Nanobody changes against an Autographiviridae protein kinase

Target, a protein kinase from Autographiviridae (possibly one domain of it): MATYNDLLDTARDELKDAIRELHVTDERDDDIHDRIYEIIEGVMPYANHKIFEVFAGNGISYQMDDNGLIEGCTDVIEILKMRIYEELSNDLYGELEDLIQEYNDELEDEAETVGF
Starting nanobody, the first baseline, numbered sequentially: QVQLVESGGGLVQAGGSLRLSCTASGRTSRILMTAWFRQAPGKERDRVSAIPRGGSFTWYHDSVKGRFTISRDNAKNTVYLQMNSLKPEDTAVYYCAAALRGPYDSAEDYDYWGQGTQVTVSS

This is the structural model for those sequences.
């Protein structure tokens, strides 16, 4: 579980760097959508550990399969994965909007300075 | 701009099978969730199944679980719905829908829609 949150924190920094490196000034830029997808794919496998902690904390016994996936209550697991995916995508796109605005504000400030 | 085109609907007897296809074109990198909805006459559009872009998990409405299977082929930008053991209550127009961000729960959460394909299951 610390791994999921640690990866997400790292991914936010990588998103900021990607916006600046790719000069993304508008969320319609296609390159950034693939980056967000890569971030999501990188953290979603750790969502199973997050779900396992919730089940174990409530006294529910489950076994991991060979891929590190929780076996047992398949319906509940899939519902929780959907909710985590929803929260993750919303969070990353909210970050994208904020970071683009910050980057565009910095570009305006730099242009005003150079225009002396 | 994302365009979605469904195919594979038709008339089938109860207990039969159909496979629906949804092919996406345009700026498909914007799609993070693809879902099948259905709408029976006089009803709202209800989500039947969903799959994320990477295909790492799937979701099914309880009424179709065990009978329907969603899958995707990213090389073809196509999402499939295999419908087995069809029942008359599965009769509806089936829609493919796609969204870039959540919540992904109901029809208003989806940004792009196909035109729909009719599935009719006779008794």
């Amino acid at each position: 579980m610390a791994t999921y949150n640690d990866l997400l924190d790292t991914a936010r920094d990588e998103l900021k760097d990607a916006i600046r490196e790719l000069h993304v000034t508008d969320e319609r830029d296609d390159d950034i959508h693939d980056r967000i997808y890569e971030i999501i794919e990188g953290v979603m496998p750790y969502a199973n550990h997050k779900i396992f902690e919730v089940f174990a904390g409530n006294g529910i016994s489950y076994q991991m399969d060979d891929n590190g996936l929780i076996e047992g209550c398949t319906d509940v697991i899939e519902i929780l994965k959907m909710r985590i995916y929803e929260e993750l995508s919303n969070d990353l796109y909210g970050e994208l909007e904020d970071l683009i605005q910050e980057y565009n504000d910095e570009l305006e400030d730099e242009a005003e300075t150079v225009g002396f | 701009q994302v365009q979605l085109v469904e195919s594979g609907g038709g008339l089938v007897q109860a207990g039969g099978s159909l496979r629906l296809s949804c092919t996406a074109s345009g700026r498909t990198s914007r799609i993070l969730m693809t879902a099948w909805f259905r709408q029976a006459p006089g009803k709202e559009r209800d989500r039947v199944s969903a799959i994320p872009r990477g295909g790492s998990f799937t979701w099914y409405h309880d009424s179709v679980k065990g009978r329907f299977t969603i899958s995707r082929d990213n090389a073809k930008n196509t999402v499939y719905l295999q419908m087995n053991s069809l029942k008359p209550e599965d009769t509806a127009v089936y829609y493919c829908a796609a969204a870039l961000r959540g919540p992904y729960d109901s029809a208003e959460d989806y940004d792009y829609w196909g035109q729909g394909t009719q599935v009719t299951v006779s008794s």

Nothing here has been tested at the bench: the structures and the outcomes alike are computed predictions.

1. Problem: Do phenylalanine 57 to valine (CDR2) and tyrosine 104 to phenylalanine (CDR3) together reduce the nanobody's predicted affinity for the target? Solution: Yes, affinity is predicted to fall sharply, so the baseline stays. In the baseline, Phe57 lies against the target's Met44, Lys81, Met82 and Tyr85, while Tyr104 covers Tyr85 and Glu86 and hydrogen-bonds to Ser89. The mutant has no reliable predicted pose, so its new contacts can't be read. Valine offers less surface and no ring, which may be part of the cost.

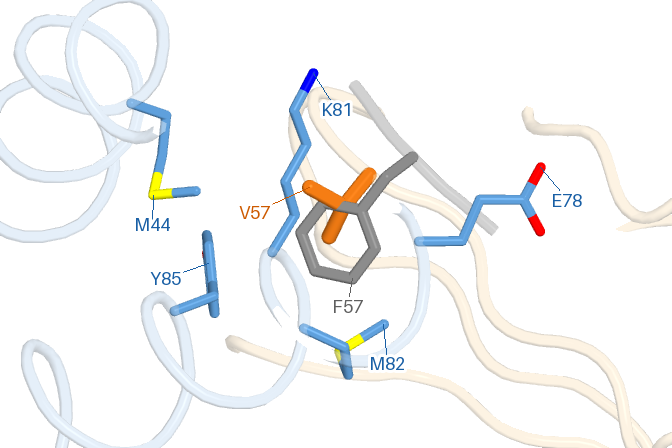
Close-up of phenylalanine 57 to valine, with the old side chain gray, the new one orange and target residues Met44, Glu78, Lys81, Met82 and Tyr85 blue. Throughout, dashed lines are the polar contacts of just the one model drawn; a bond that most other predictions lack is treated as absent in the text.

2. Problem: Is the mutant with arginine 53 to histidine and glycine 54 to serine, neighbours in CDR2, worse at binding than the baseline? Solution: Yes, much worse by prediction, and the baseline is kept. Arg53 forms a salt bridge with the target's Asp34 and rests on Tyr37; Gly54 only grazes Tyr37 and Glu41. The model can't settle where the mutant sits. Histidine is mostly uncharged at neutral pH, so it is probably a weaker partner for Asp34.

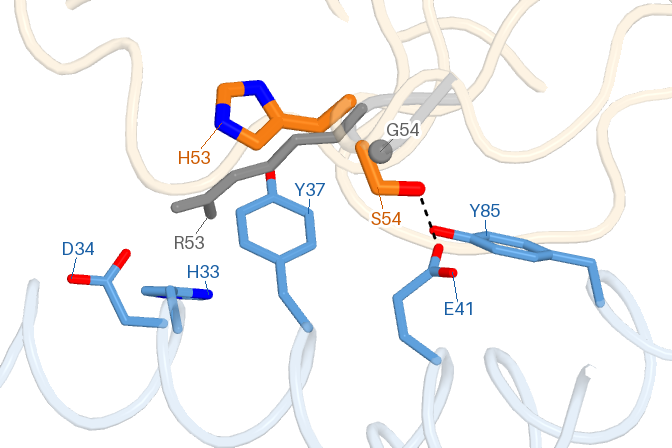
Close-up of arginine 53 to histidine and glycine 54 to serine, near target residues His33, Asp34, Tyr37, Glu41 and Tyr85.

3. Problem: I'm worried that arginine 30 to lysine (CDR1) with serine 56 to asparagine (CDR2) might wreck binding. Should I be? Solution: Yes, binding is predicted to worsen greatly, and neither change is carried forward. Arg30 lies against the target's His33, and Ser56 makes only slight contact with Glu41. No dependable pose emerges for the mutant. Lysine keeps the positive charge and Ser56 does little, so these contacts don't explain so large a drop.

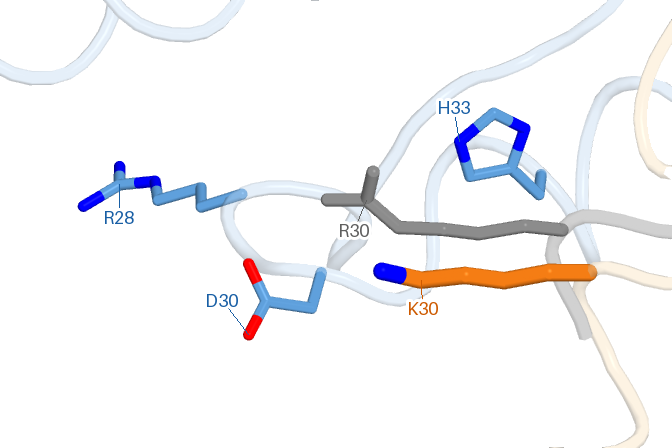
Close-up of arginine 30 to lysine, near target residues Arg28, Asp30 and His33.

4. Problem: How do tyrosine 104 to phenylalanine and aspartate 105 to serine, side by side in CDR3, alter the way the nanobody recognises the target? Solution: Recognition is predicted to worsen, though less drastically than in the mutants above, and the baseline holds. This time the pose is readable. Phe104 still covers the target's Tyr85 and Glu86, adds Met82, and gains a backbone hydrogen bond to Glu86. Ser105 hydrogen-bonds to Glu86, where Asp105 had set one negative charge near another. But the bond from Tyr104 to Ser89 is gone, Leu32 no longer packs against Tyr85, Leu100 leaves Tyr93, and Gly102 loses its backbone bond to Asn90. Losing the tyrosine hydroxyl probably costs more than the local gains return.

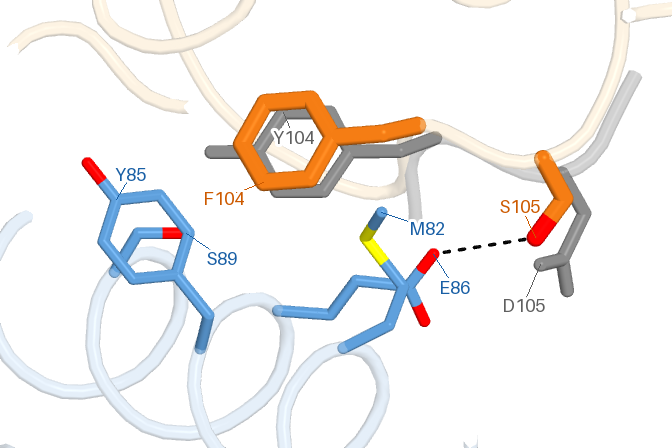
Close-up of tyrosine 104 to phenylalanine and aspartate 105 to serine, near target residues Met82, Tyr85, Glu86 and Ser89.

5. Problem: I'm tempted to drop phenylalanine 57 to tyrosine (CDR2) with glycine 102 to aspartate (CDR3) from the panel. Would that mean missing a better binder? Solution: No, drop it; binding is predicted to decline steeply, and the baseline remains. Phe57 sits among the target's Met44, Lys81, Met82 and Tyr85, and the backbone of Gly102 hydrogen-bonds to Asn90. What replaces these contacts is unclear, as the predicted pose is unreliable. Aspartate brings a negative charge towards a strongly acidic target, which may hurt.

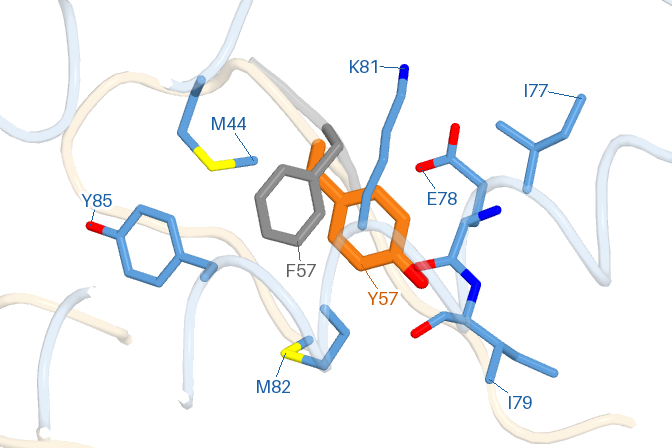
Close-up of phenylalanine 57 to tyrosine, laid onto the earlier design's pose, near target residues Met44, Ile77, Glu78, Ile79, Lys81, Met82 and Tyr85.

6. Problem: If the mutant with leucine 32 to phenylalanine (CDR1) and tyrosine 104 to phenylalanine (CDR3) were made, would it lose grip on the target? Solution: Yes, its grip is expected to loosen a great deal, so the baseline is unchanged. Leu32 nestles against the target's Tyr37, Ile40, Tyr85 and Tyr93, and its backbone bonds to Tyr85; Tyr104 supplies the hydrogen bond to Ser89. The mutant can't be placed with confidence. Phenylalanine is bulkier than leucine and may not fit among those neighbours.

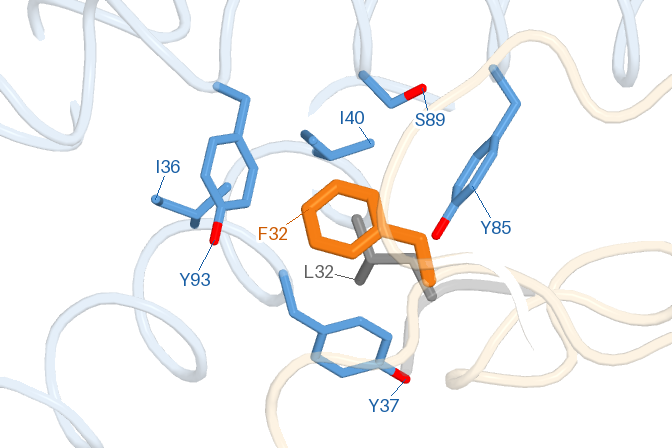
Close-up of leucine 32 to phenylalanine, near target residues Ile36, Tyr37, Ile40, Tyr85, Ser89 and Tyr93.

7. Problem: Do methionine 33 to leucine (CDR1) and tyrosine 104 to valine (CDR3) reduce the predicted affinity for the target? Solution: Yes, by a wide margin, and the baseline stands. Met33 touches the target's Met82 and Tyr85; Tyr104 covers Tyr85 and Glu86 and bonds to Ser89. The prediction gives no firm picture of the mutant. Valine has neither the ring nor the hydroxyl of tyrosine, so it probably can't replace either kind of contact.

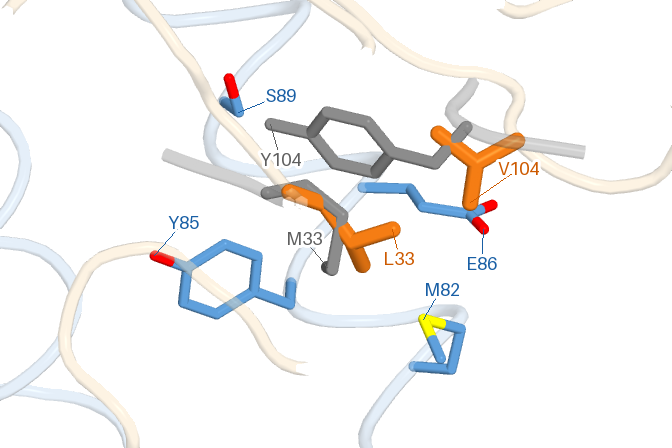
Close-up of tyrosine 104 to valine and methionine 33 to leucine, near target residues Met82, Tyr85, Glu86 and Ser89.

8. Problem: Is the mutant with threonine 58 to proline (CDR2) and glycine 102 to leucine (CDR3) worse at binding than the baseline? Solution: Yes, far worse by prediction; the baseline is retained. Both original residues work through their backbones, Thr58 bonding to the target's Glu78 and Gly102 to Asn90. Whether either bond survives can't be judged, because the mutant's pose is too uncertain. Proline stiffens the chain and leucine adds bulk, so either might disturb these bonds.

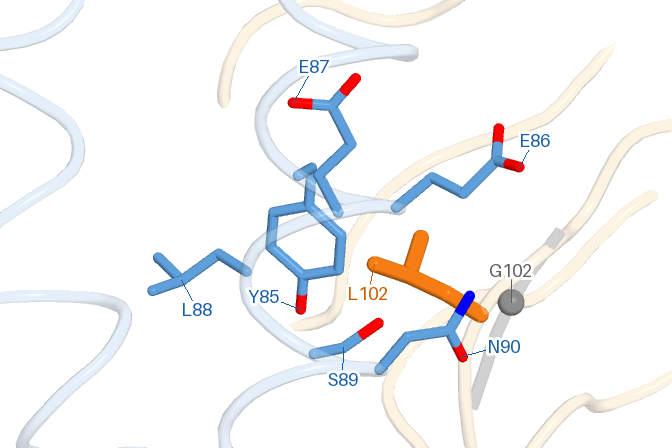
Close-up of glycine 102 to leucine, laid onto the earlier design's pose, near target residues Tyr85, Glu86, Glu87, Leu88, Ser89 and Asn90.

9. Problem: I'm worried that arginine 53 to valine (CDR2) with tyrosine 104 to threonine (CDR3) might wreck binding. Should I be? Solution: Yes, a severe loss is predicted, and the baseline carries on. Arg53 pairs with the target's Asp34 and rests on Tyr37, while Tyr104 covers Tyr85 and Glu86 and reaches Ser89. The mutant's own contacts remain unknown for want of a sound pose. Valine has no charge to offer Asp34, a likely part of the loss.

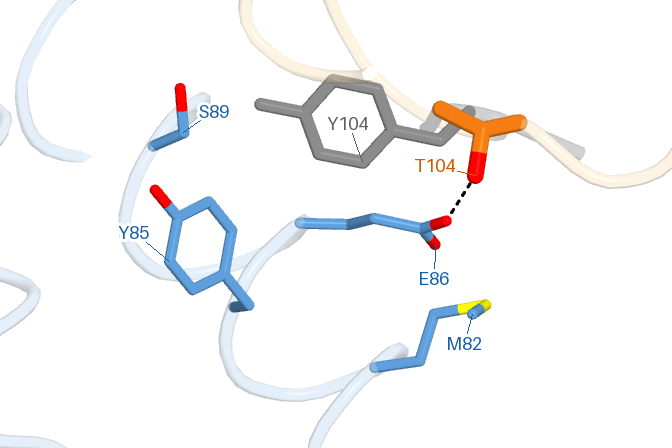
Close-up of tyrosine 104 to threonine, near target residues Met82, Tyr85, Glu86 and Ser89.

10. Problem: How do leucine 32 to valine (CDR1) and serine 56 to leucine (CDR2) alter the way the nanobody recognises the target? Solution: Recognition is predicted to worsen badly, leaving the baseline in place. Leu32 fills a space beside the target's Tyr37, Ile40, Tyr85 and Tyr93; Ser56 brushes Glu41. The model doesn't commit to a position for the mutant. Valine is smaller than leucine and may fill that space less well.

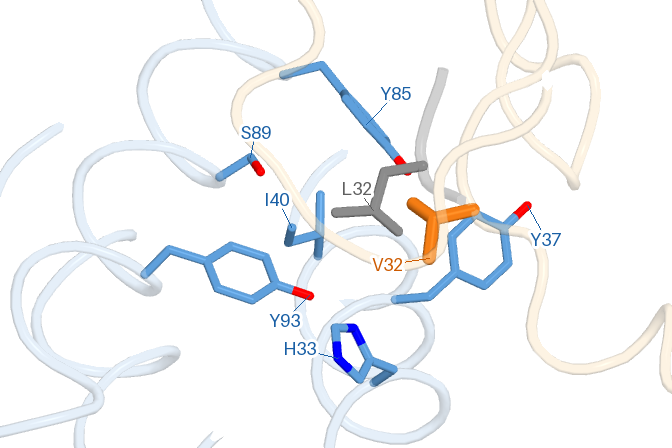
Close-up of leucine 32 to valine, near target residues His33, Tyr37, Ile40, Tyr85, Ser89 and Tyr93.

11. Problem: I'm tempted to drop serine 29 to glycine (CDR1) with phenylalanine 57 to tyrosine (CDR2) from the panel. Would that mean missing a better binder? Solution: No, drop it; a large decline is predicted, and the baseline is untouched. Ser29 has only light contact with the target's Asp30, His33 and Asp34, whereas Phe57 packs against Met44, Lys81, Met82 and Tyr85. The mutant's placement is again doubtful. Tyrosine keeps the ring but adds a polar hydroxyl, which may suit this greasy patch poorly.

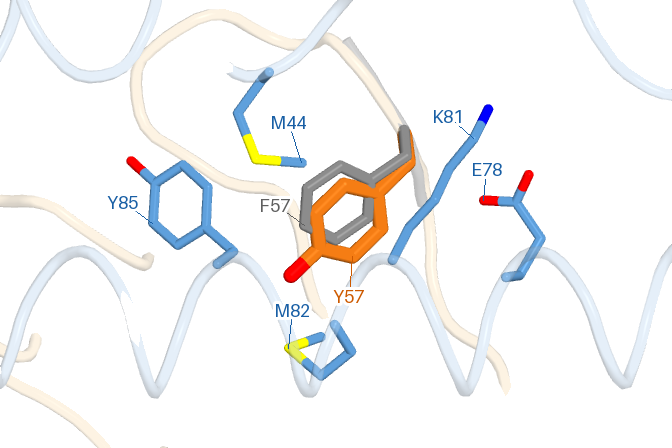
Close-up of phenylalanine 57 to tyrosine, laid onto the earlier design's pose, near target residues Met44, Glu78, Lys81, Met82 and Tyr85.

12. Problem: If the mutant with phenylalanine 57 to isoleucine (CDR2) and aspartate 111 to threonine (CDR3) were made, would it lose grip on the target? Solution: Yes, its grip is expected to weaken greatly, and the baseline stays. Asp111 has no lasting contact with the target; Phe57 has its four, Met44, Lys81, Met82 and Tyr85. The new contacts can't be trusted. Isoleucine is greasy but not aromatic, so losing the flat ring may matter.

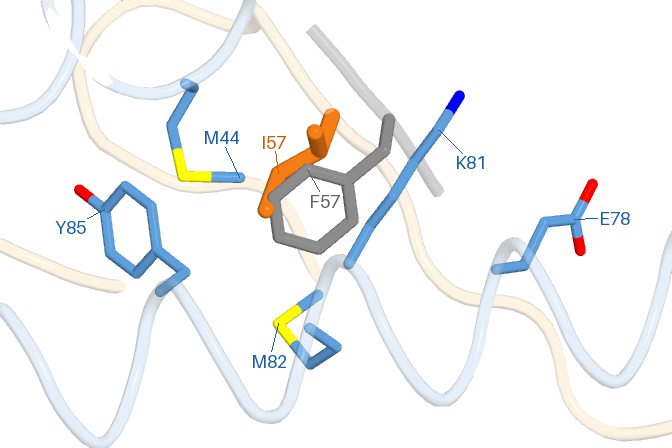
Close-up of phenylalanine 57 to isoleucine, near target residues Met44, Glu78, Lys81, Met82 and Tyr85.

13. Problem: Do phenylalanine 57 to arginine and tryptophan 59 to valine, both in CDR2, reduce the predicted affinity for the target? Solution: Yes, very substantially, so the baseline is kept. Phe57 packs against the target's Lys81 among others, and Trp59 against Met82. No credible pose shows what the new side chains do. Arginine would bring a positive charge near that of Lys81, a probable source of repulsion.

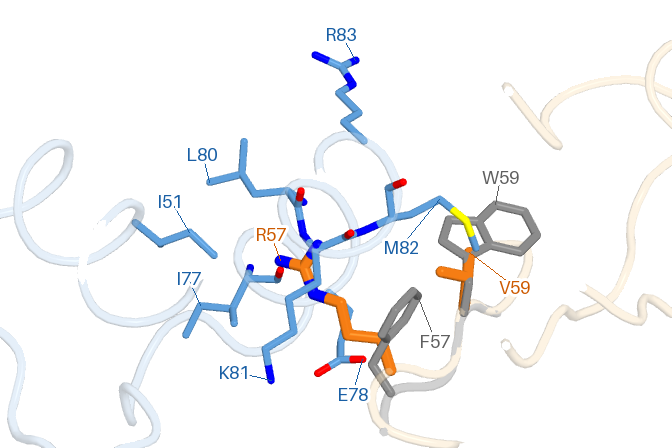
Close-up of phenylalanine 57 to arginine and tryptophan 59 to valine, laid onto the earlier design's pose, near target residues Ile51, Ile77, Glu78, Leu80, Lys81, Met82 and Arg83.

14. Problem: Is the mutant with leucine 32 to methionine (CDR1) and glycine 54 to aspartate (CDR2) worse at binding than the baseline? Solution: Yes, much worse by prediction, and neither change is adopted. Leu32 packs against the target's Tyr37, Ile40, Tyr85 and Tyr93, and Gly54 skims Tyr37 and Glu41. The mutant's arrangement is left unresolved. Aspartate would put a negative charge near Glu41, which probably repels it.

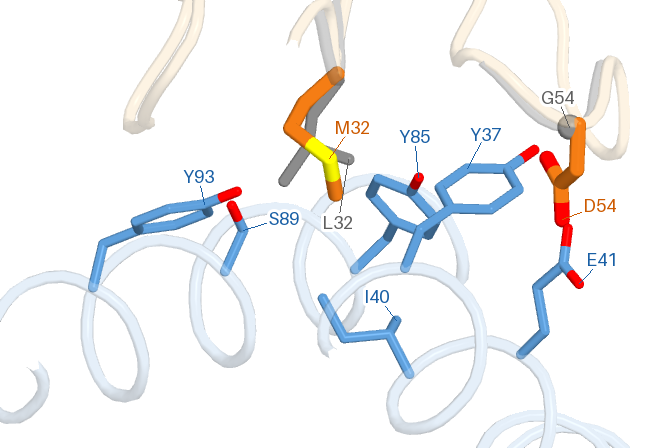
Close-up of leucine 32 to methionine and glycine 54 to aspartate, near target residues Tyr37, Ile40, Glu41, Tyr85, Ser89 and Tyr93.

15. Problem: I'm worried that arginine 30 to tryptophan (CDR1) with leucine 100 to alanine (CDR3) might wreck binding. Should I be? Solution: No, the pair is predicted to improve it, and this mutant becomes the new baseline. Arg30 packed only against the target's His33; Trp30 covers Arg28 and His33 and hydrogen-bonds to Asp30. Ala100 still touches Tyr93 despite its smaller size. Elsewhere Tyr104 now also packs against Ser89, though Gly102 loses its backbone bond to Asn90. Tryptophan's broad ring with a polar N-H plausibly suits this mixed patch, but the two changes were not separated.

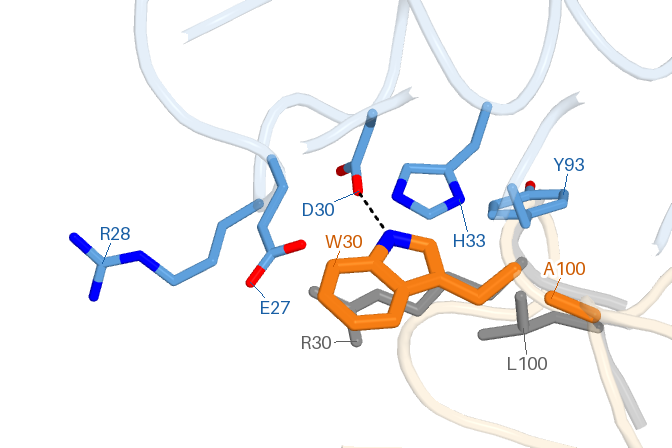
Close-up of arginine 30 to tryptophan and leucine 100 to alanine, near target residues Glu27, Arg28, Asp30, His33 and Tyr93.

16. Problem: How do serine 56 to glycine (CDR2) and tyrosine 104 to glycine (CDR3), made on the new baseline, alter the way the nanobody recognises the target? Solution: Recognition is predicted to worsen severely, so the baseline with Trp30 and Ala100 stays. Ser56 lightly meets the target's Glu41 and Lys81; Tyr104 packs against Tyr85, Glu86 and Ser89 and hydrogen-bonds to Ser89. The mutant yields no pose worth interpreting. Glycine has no side chain, so all of Tyr104's side-chain contacts must go, a likely cause.

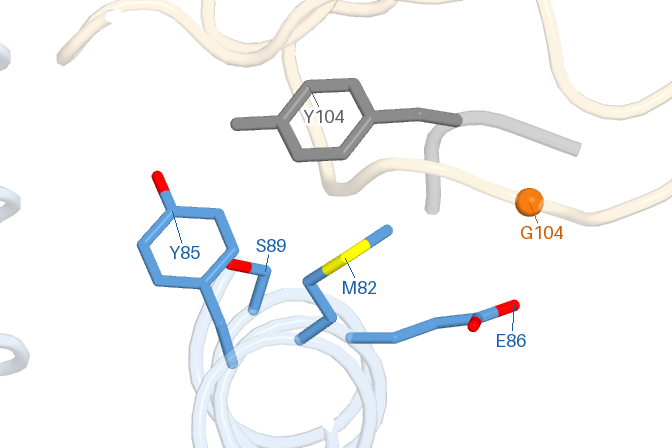
Close-up of tyrosine 104 to glycine, near target residues Met82, Tyr85, Glu86 and Ser89.

17. Problem: I'm tempted to drop serine 56 to glutamine (CDR2) with tyrosine 104 to asparagine (CDR3) from the panel. Would that mean missing a better binder? Solution: No, drop it; binding is predicted to fall heavily, and the baseline is unchanged. The same contacts are at stake: Ser56's faint ones with the target's Glu41 and Lys81, and Tyr104's with Tyr85, Glu86 and Ser89. Their fate is hidden by an unreliable pose. Asparagine can hydrogen-bond but has no ring, so polarity alone may not be enough here.

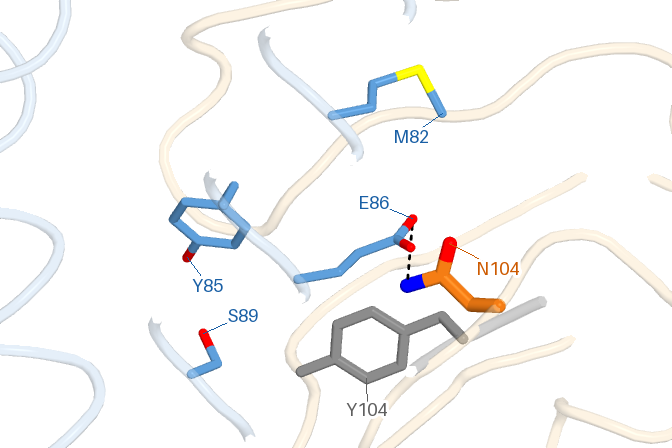
Close-up of tyrosine 104 to asparagine, near target residues Met82, Tyr85, Glu86 and Ser89.

18. Problem: If the mutant with arginine 27 to histidine (CDR1) and serine 106 to threonine (CDR3) were made, would it lose grip on the target? Solution: No, its grip is predicted to tighten, and it replaces the baseline. Arg27 had a salt bridge with the target's Asp30 and a side-chain hydrogen bond to the backbone of Arg28. His27 keeps only a hydrogen bond to Asp30, but Ser29 gains one to the same residue. Position 106 has no steady contact before or after. Giving up arginine's full charge may ease repulsion from Arg28, though no mutant tests either change alone.

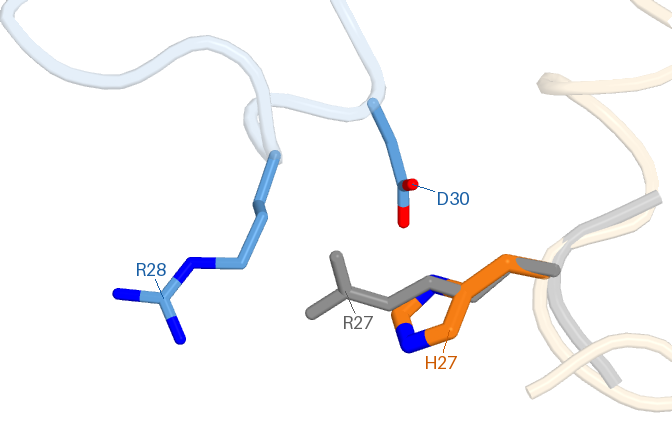
Close-up of arginine 27 to histidine, near target residues Arg28 and Asp30.

The last mutant is the best overall, predicted to bind far better than the start. It carries His27, Trp30, Ala100 and Thr106: QVQLVESGGGLVQAGGSLRLSCTASGHTSWILMTAWFRQAPGKERDRVSAIPRGGSFTWYHDSVKGRFTISRDNAKNTVYLQMNSLKPEDTAVYYCAAAARGPYDTAEDYDYWGQGTQVTVSS

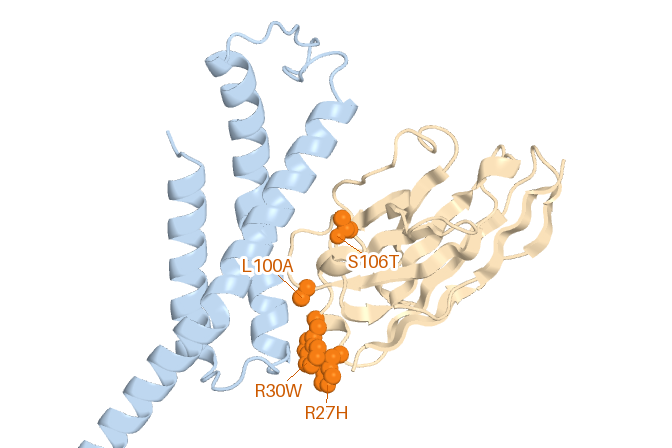
The whole final complex, target pale blue and nanobody pale orange, with the side chains that differ from the start as orange spheres.

What does this target want from a binder? The predictions favor a greasy, aromatic centre with polar contacts around it. At position 57, phenylalanine suits the target's Lys81, Met82 and Tyr85; valine, isoleucine, tyrosine and arginine all came with large losses. At 104, tyrosine seems to need both its ring, against Tyr85 and Glu86, and its hydroxyl, near Ser89, since none of five replacements held up. At 32, leucine is favored over phenylalanine, valine and methionine beside Tyr37 and Tyr93. At 53, a positive charge suits Asp34. In CDR1, tryptophan at 30 and histidine at 27 go with the gains around Asp30, and a small alanine at 100 is tolerated against Tyr93.

It seems wise to avoid new negative charge at 54 or 102, proline at 58, and changes at 56, where every one tried was in a losing pair. All these changes were made in pairs, so each lesson about a single position remains tentative.